The target is a bacterial MaoC-like domain-containing protein. Its site is a helical stretch presenting Q33, V34, D37, I38, A41 and V42, followed by a loop carrying R44, D45, L46 and E47, and then N51, D52 and P53. The surface mixes hydrophobic side chains with charged ones and exposed backbone.

Target sequence: MTGRVHETGAERGLASLQVGQTIGKSPWVKVNQVDIDIFGAVTRDLEPLHNDPKWCEENSPFGVPIAYGFQTLALLTHLFHKATGSVFSGGYGTNDFPINYGLNRVRLMAPVLAGSAVRGVFRLLSHEERRPGESMIRIETIVEIRGRDKPALVGEWLYLWVSGEGRSAVSRSVRDVD

The binder is a 66-residue helical miniprotein that meets the site mainly with its first and third helices.

Starting design: MSEEEQNVIHNLVVELLDYHAPNSGKPKAEQRKRVLEIRAEHAELLKGLTDAGLGVVSRVVDHFKS

This is the structural model for those sequences.
């Protein structure tokens, strides 16, 4: 990592990256059957395609259970954290605060088989200041599956990047409404 | 899976997650013992599960025992 100081956007903050520049890639994260089971149990969406290995062997085109599409989406914050370092510990500026704002045109392109590994690949699509100290960051978001060309997920992720000055303005606005 | 079966599994999983949260302060041996107690406390409800539901329960219980 030390040999890449000039190249990493983390040292200059997310807001200083050029459009089209890679923000980062996460390490591979394994998605195990127990992870899928807990997700299904907590979301009350247990189904044979995700949680019944015997049924999948006999009836699924995949032969094994697959992760939930929303589970893959829910991993984005973890994958981004790993791709960029801790967001709250200065991965993108010492006093800046990124807010998970939303998503555009998310597509679930390929199933994630139980036992597979995934990673996030993130690239800057746009950076637009909404008001002083608040910028909307649009991020090309790809969740890759190890060993496969087709990704699990593609889409655009929206971050609202708030600087130290912007934080003060946001905090003041919330209090004034009361 | 039926809503009733999902509720049984959900409640078991949530109880396991609640007791085994990071920083619970419980020794590992006590946590493992509690996993078995929680499963035993749900034994009658578990009898009504499908094989698939019992599979989910078994994998989750094994995870928390490890």
């Amino acid at each position: 990592m030390t040999g890449r100081v000039h190249e990493t956007g983390a040292e200059r903050g997310l807001a200083s990256l050029q459009v089209g520049q890679t923000i980062g890639k996460s390490p591979w994260v394994k998605v195990n059957q127990v992870d899928i089971d807990i997700f299904g149990a907590v979301t009350r969406d247990l189904e044979p395609l995700h949680n019944d290995p015997k049924w999948c062997e006999e009836n699924s085109p995949f032969g094994v259970p697959i992760a939930y599409g929303f589970q893959t989406l829910a991993l984005l914050t973890h994958l981004f954290h790993k791709a960029t370092g801790s967001v709250f510990s200065g991965g993108y500026g010492t006093n800046d605060f990124p807010i998970n704002y939303g998503l555009n045109r998310v597509r679930l392109m390929a199933p994630v088989l139980a036992g597979s590994a995934v990673r996030g690949v993130f690239r800057l699509l746009s950076h637009e200041e909404r008001r002083p100290g608040e910028s909307m960051i649009r991020i090309e978001t790809i969740v890759e599956i190890r060993g496969r060309d087709k990704p699990a997920l593609v889409g655009e992720w929206l971050y609202l990047w708030v600087s130290g000055e912007g934080r003060s303005a946001v905090s003041r606005s919330v209090r004034d409404v009361d | 899976m039926s809503e009733e079966e999902q509720n049984v599994i959900h409640n078991l999983v949530v109880e396991l997650l609640d007791y085994h949260a990071p920083n619970s302060g419980k020794p590992k041996a006590e946590q493992r013992k509690r996993v078995l107690e929680i499963r035993a406390e749900h034994a009658e409800l578990l009898k009504g599960l499908t094989d698939a539901g019992l599979g989910v329960v078994s994998r989750v219980v094994d995870h928390f025992k490890s």

Every structure here is computed, and every effect on binding is a judgment drawn from a predicted interface rather than a measurement. Each candidate is made from the working design, the best so far, and compared with it. Mutations always refer to the binder.

Here I9A and R59M are examined. Predicted binding to the target is greatly diminished by them. In the working design, I9 on helix 1 rests against target L46. R59 on helix 3 forms a salt bridge with target D37, hydrogen-bonds to the backbone of N51 and lies against Q33 and P53. The candidate has no reliable placement on the target, so its contacts cannot be read. Alanine offers less hydrophobic surface and methionine lacks arginine's charge and hydrogen-bond donors, so either mutation could be responsible.

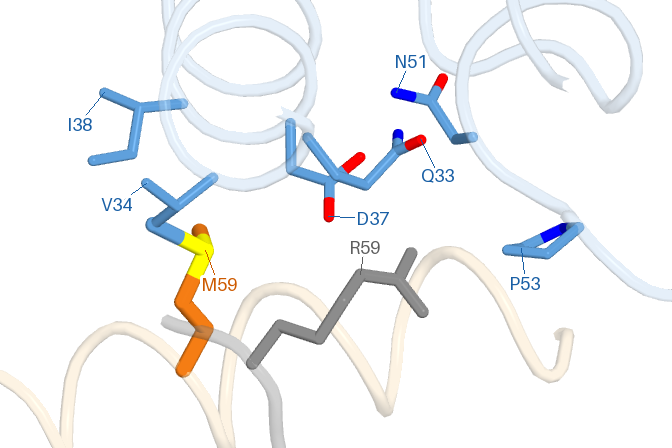
R59M beside target Q33, D37, N51 and P53, with the old side chain gray, the new one orange and target residues blue. These views use one predicted model apiece and draw its polar contacts as dashes; the discussion ignores those that don't recur across predictions.

With A52L, V56A and H63S, predicted binding weakens sharply. All three lie on helix 3, where A52 touches target D52, V56 touches target D37 and H63 touches target V34. No dependable bound arrangement emerges. Leucine may crowd the aspartate, while the two smaller replacements may leave gaps farther along the helix.

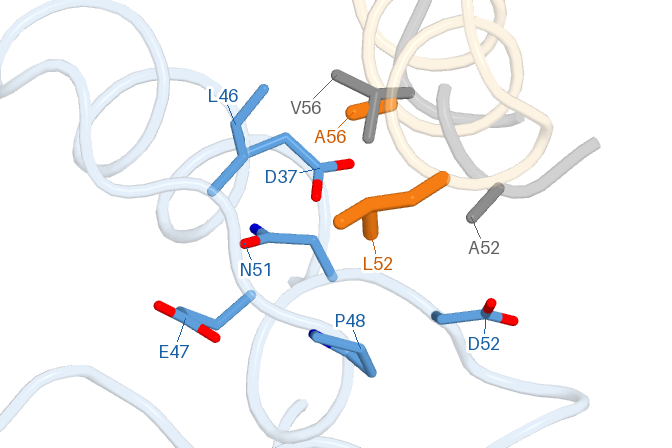
A52L and V56A near target D37, L46, N51 and D52.

A52E, V56N and H63N yield a binder that is expected to grip the target far less firmly than the working design. The same helix 3 contacts are at stake, and again the binding position is uncertain. Glutamate would bring a negative charge up to target D52, a plausible source of repulsion. The asparagines replace a nonpolar side chain beside target D37 and a ring beside V34, and may add to the loss.

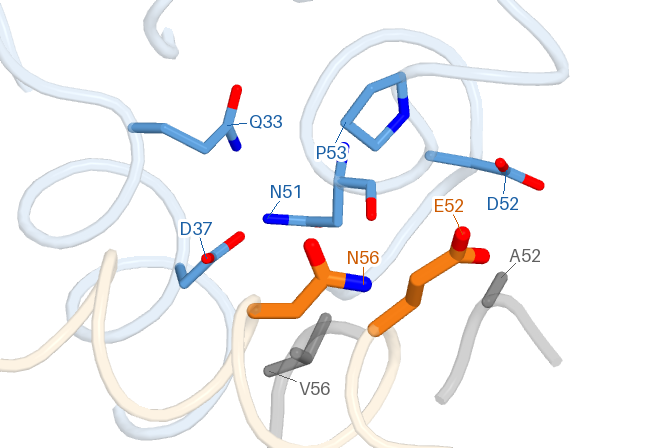
A52E and V56N laid onto the earlier design's pose, near target D37, N51 and D52.

For H10W, A52R and V60Q, the computed effect is strongly unfavorable for binding. H10 on helix 1 lies against target V42 and R44 and hydrogen-bonds to R44, while V60 on helix 3 only grazes target V34, D37 and I38. The model cannot settle where the candidate sits. Arginine at position 52 could in principle pair with target D52, but any such benefit fails to rescue a combination that enlarges all three side chains.

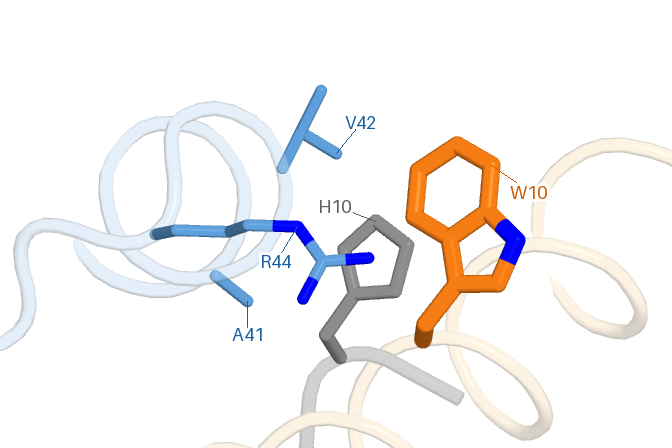
H10W laid onto the earlier design's pose, near target A41, V42 and R44.

As long as R59S and H63I are included, the binder is predicted to underperform the working design by a wide margin. No trustworthy complex is obtained. Serine is too short and lacks the charge to reproduce the links from R59 to target D37 and N51. Isoleucine seems a reasonable partner for target V34, but its own effect cannot be separated from the loss of the arginine.

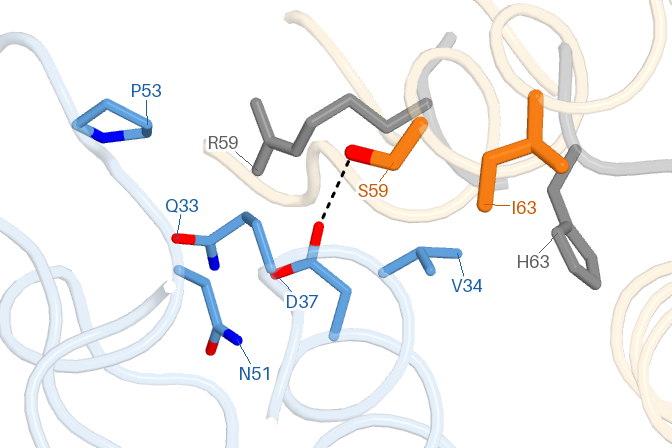
R59S and H63I near target Q33, V34, D37, N51 and P53.

In the Q6W and V56S variant, the modelled bond with the target is much weaker than in the working design. Q6 on helix 1 nestles against target R44 and L46 and hydrogen-bonds to the backbone of D45 and L46. The variant's docking is too uncertain to interpret. An amide can both donate and accept hydrogen bonds, which a bulky indole cannot, and serine at position 56 gives up valine's nonpolar bulk beside target D37.

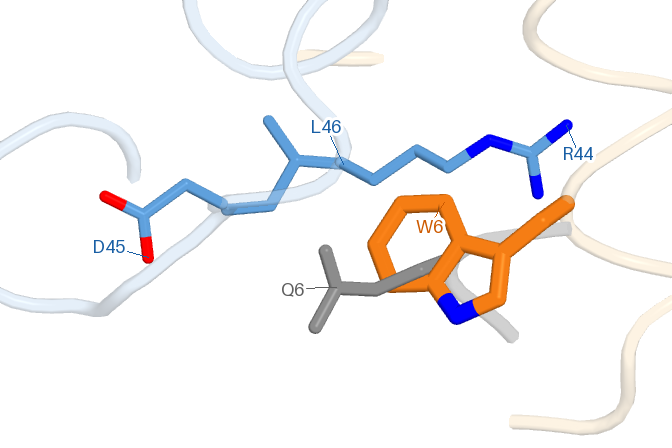
Q6W laid onto the earlier design's pose, near target R44, D45 and L46.

Here V13I and H63Y are examined. Predicted binding is diminished by the pair. V13 on helix 1 fits against target I38 and A41, and H63 meets target V34. Both replacements are modest enlargements, yet the candidate finds no convincing position. One or both spots may have little spare room.

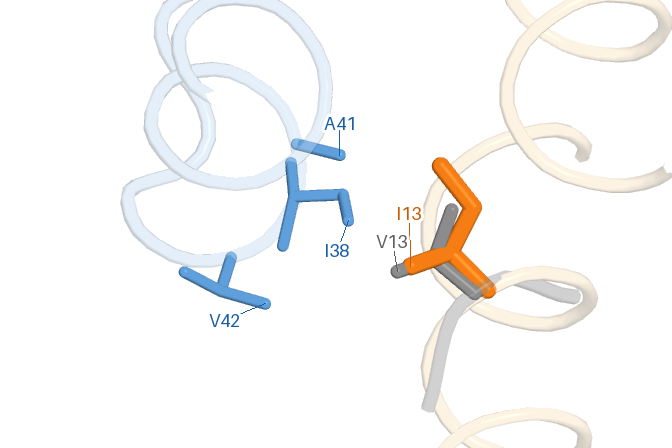
V13I near target I38, A41 and V42.

With H10S and V13I, computed binding weakens. S10 hydrogen-bonds to the backbone of target A41 and still touches R44, but loses histidine's hydrogen bond to R44 and its contact with V42. I13 keeps target A41 and loses I38. Elsewhere, binder Q6 gains a hydrogen bond to the backbone of target R44, and binder N11 gains one to the same arginine. The new polar contacts apparently do not make up for the reduced cover over the target's hydrophobic residues.

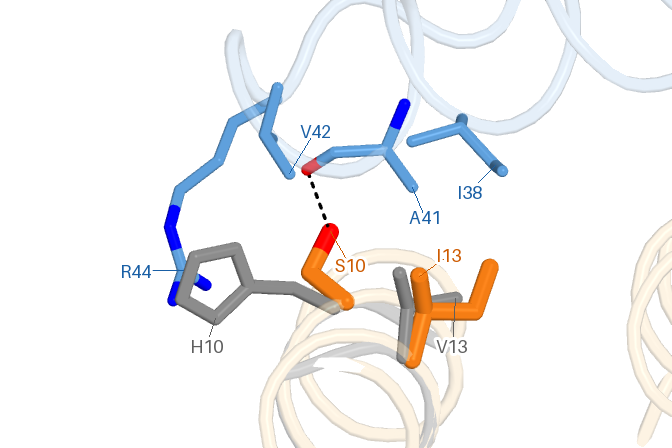
H10S and V13I near target I38, A41, V42 and R44.

H10W and V60W yield a binder that is predicted to hold the target far less firmly than the working design. Its placement is unresolved. Tryptophan at position 10 may not fit where histidine sits between target V42 and R44. At position 60, valine's light touch on target V34, D37 and I38 need not mean there is space for a large ring system.

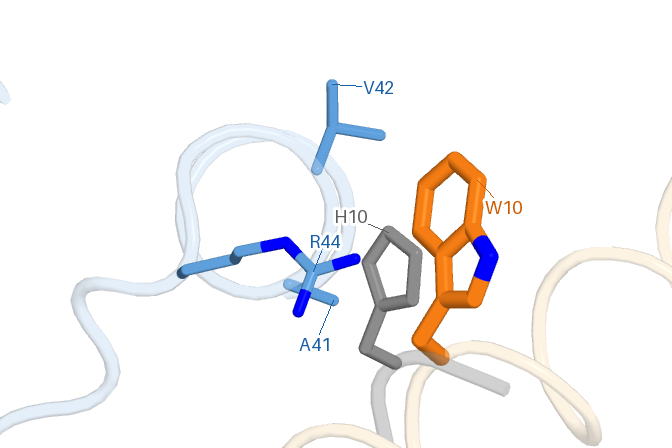
H10W near target A41, V42 and R44.

For Q6N and L12F, the computed effect is favorable for binding. N6 preserves the glutamine's contacts with target R44 and L46, along with its hydrogen bonds to the backbone of D45 and L46. The shorter amide has less freedom to lose on binding, which may help. Position 12, also on helix 1, has no consistent target contact as either leucine or phenylalanine, so any contribution from it is probably indirect. The contacts do not show which mutation matters, and both are carried into the working design.

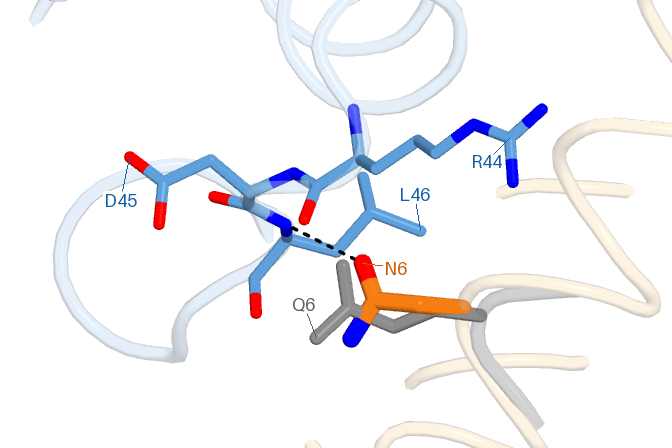
Q6N near target R44, D45 and L46.

As long as E5A, P22V and L46F are included, the binder is expected to outbind the working design. Positions 5 and 22 are on helix 1, and the binder's own L46 is on helix 2. None keeps up a contact with the target before or after, so the interface does not explain the result. Alanine favors helices, valine restores a backbone NH that proline lacks, and phenylalanine might fill space within the fold, but these are only possibilities. All three mutations are kept.

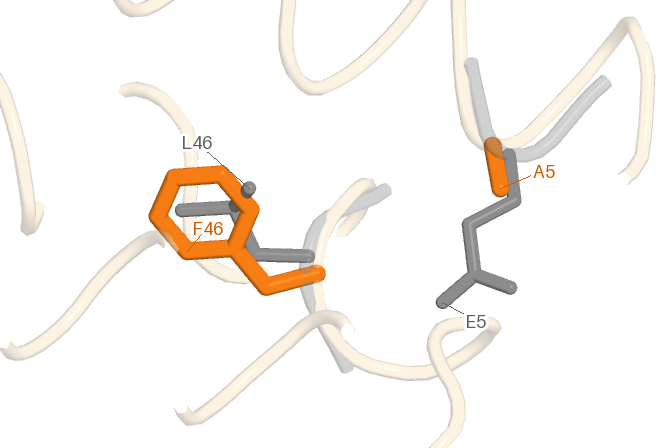
E5A and L46F on the binder, with no target residue close enough to be drawn.

In the H10W, L17I and A52K variant, the predicted bond with the target is much weaker than in the working design. H10 now lies against target A41, V42 and R44, L17 on helix 1 brushes target I38 and V42, and A52 still meets target D52. The variant cannot be placed with any certainty. Lysine, like arginine earlier, offers the aspartate an opposite charge, but each is tried only alongside H10W. Tryptophan is the common feature of three large losses, which makes it a suspect without isolating it.

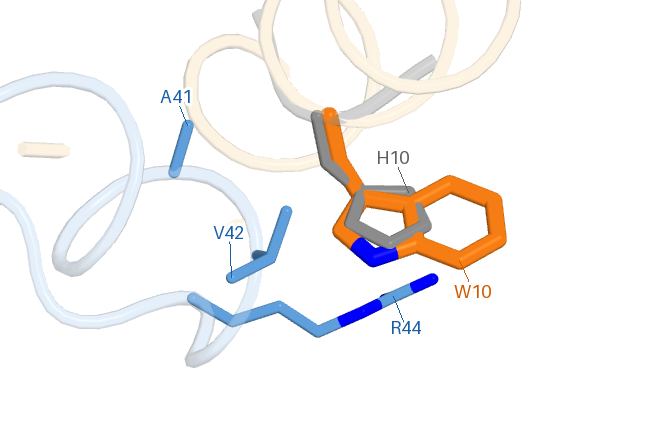
H10W beside target A41, V42 and R44.

Here I9Y and A52S are examined. Predicted binding is greatly diminished by them. Y9 still contacts target L46, and S52 stays against target D52 while adding a hydrogen bond to it. However, binder N6 loses its hydrogen bond to the backbone of target D45. The larger tyrosine may nudge helix 1 out of register with the loop, though the contacts only partly account for so large a drop. An added hydrogen bond is no guarantee of a better design.

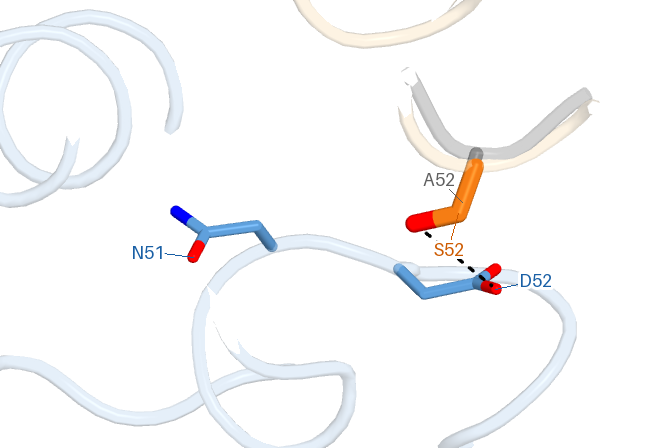
A52S near target N51 and D52.

With R59N and V60L, modelled binding weakens severely. No reliable complex is available to inspect. Asparagine can form hydrogen bonds, but has neither the charge for a salt bridge with target D37 nor arginine's reach toward N51 and P53. Leucine adds bulk near target V34 and I38. The result is consistent with the methionine and serine candidates, which also remove the positive charge at position 59.

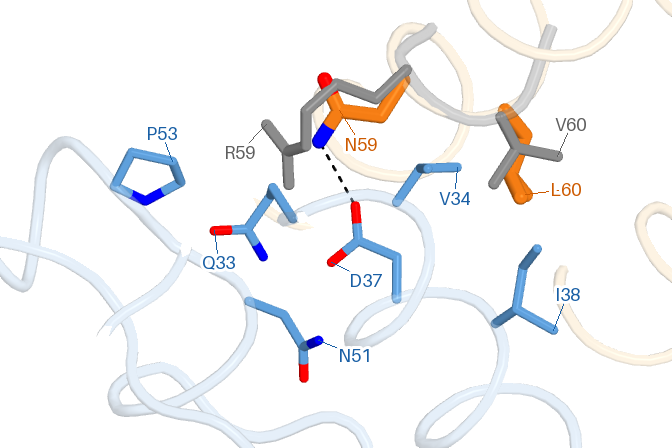
R59N and V60L near target V34, D37, I38, N51 and P53.

N7E, I9L and V13E yield a binder that is expected to grip the target far less firmly than the working design. These helix 1 positions normally supply a hydrogen bond from N7 to target R44 and hydrophobic contacts from I9 to target L46 and from V13 to target I38 and A41. The candidate's orientation is undetermined. E7 could complement the arginine and L9 is a mild change, whereas E13 would press a charge against a nonpolar patch, making it the likeliest cause on chemical grounds.

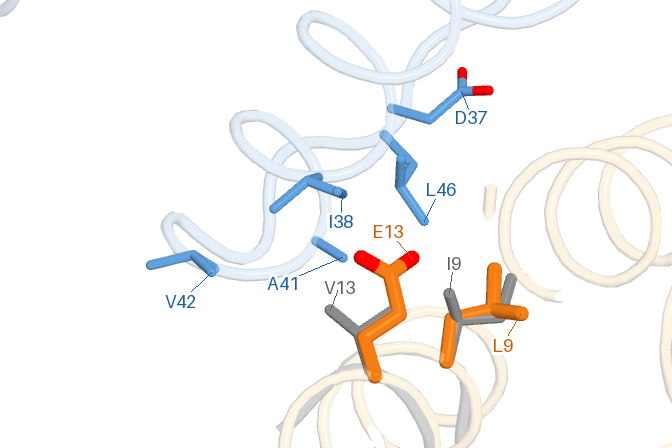
V13E and I9L near target D37, I38, A41, V42 and L46.

For H10N and V56I, the computed effect is unfavorable for binding. N10 hydrogen-bonds to the backbone of target A41 and touches A41 and R44, but no longer reaches V42. I56 keeps target D37 and extends to target L46 and N51, without a net benefit for the pair. Serine at position 10 also misses V42, which suggests that histidine's ring provides cover that smaller polar groups cannot.

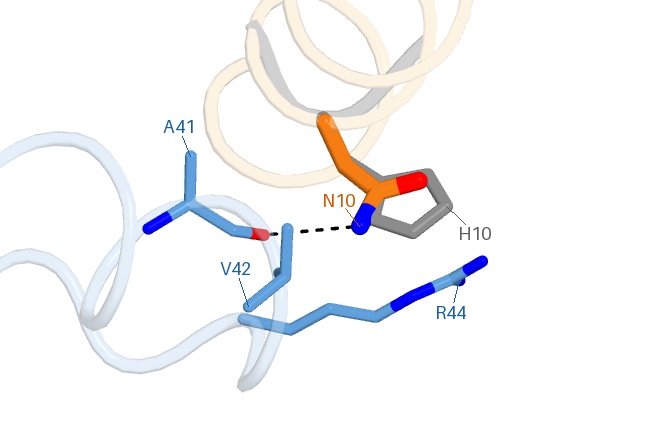
H10N near target A41, V42 and R44.

As long as V14T and D62N are included, the binder is predicted to track the working design closely. V14 on helix 1 has no lasting target contact, and the similarly shaped threonine only skims target V42. Position 62 on helix 3 stays out of contact as either residue. Little changes at the interface, and the pair is not adopted.

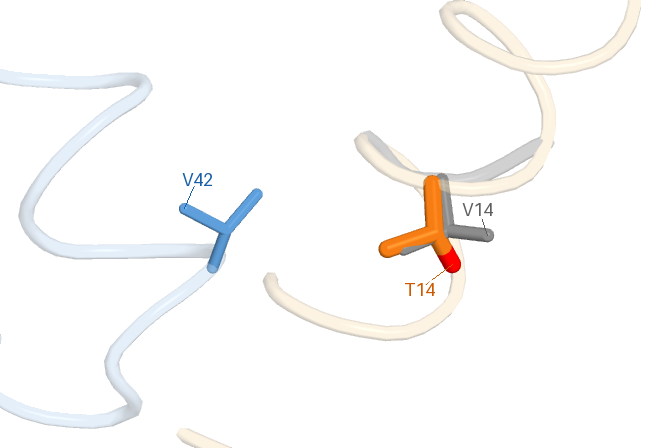
V14T near target V42.

In the D18A and D62N variant, the computed bond with the target is stronger than in the working design. Neither position 18 on helix 1 nor position 62 makes a persistent target contact before or after, but binder F64 now rests against target I38. Removing two negative charges may ease the approach to a site rich in acidic residues, or subtly adjust the helices. Since D62N with V14T is neutral, D18A may matter more, although neither is tested alone. Both are carried forward.

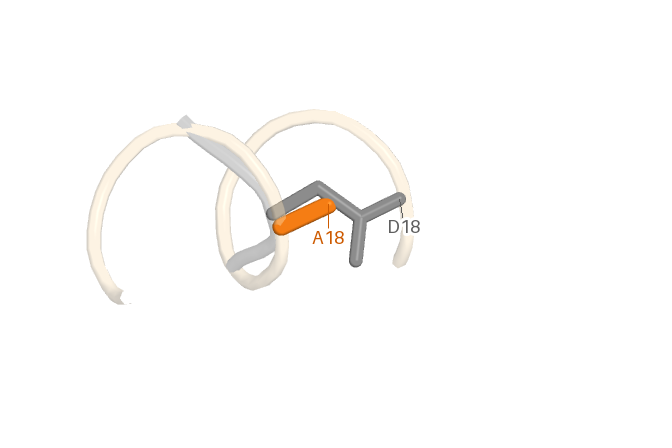
D18A on the binder, with no target residue near enough to be drawn.

This last candidate is the best overall. It carries E5A, Q6N, L12F, D18A, P22V, L46F and D62N, ranks far above the starting design in predicted binding, and has a confidently modelled interface.

Final design: MSEEANNVIHNFVVELLAYHAVNSGKPKAEQRKRVLEIRAEHAELFKGLTDAGLGVVSRVVNHFKS

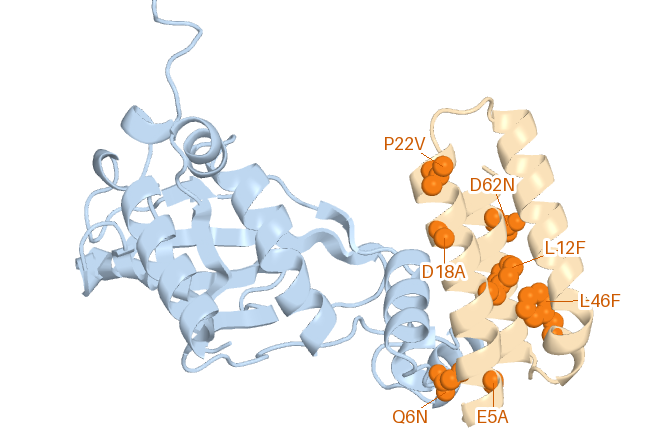
The whole final complex, with the target pale blue, the binder pale orange and the side chains that differ from the start as orange spheres.

The predictions favor a binder that holds the target's loop with helix 1 and its helical stretch with both helices. At the loop, they favor a compact amide at binder position 6 for the backbone of target D45 and L46, with N7 hydrogen-bonding to target R44 and I9 covering target L46. Binder M1 adds a backbone hydrogen bond to that leucine. Position 10 does best as histidine, spanning target V42 and R44 and hydrogen-bonding to R44 and the backbone of A41. Position 13 does best as a small hydrophobic valine against target I38 and A41.

On helix 3, the predictions favor arginine at 59 for target D37 and the backbone of N51, small nonpolar A52 and V56 against target D52 and D37, and the rings of H63 and F64 against target V34 and I38. They disfavor combinations that remove R59, put tryptophan at 6, 10 or 60, enlarge 52 or 60, or place a charge at 13 or 52. These lessons are inferred from grouped mutations. The predicted gains come from sets that preserve the chemistry of the interface and mostly alter residues outside it.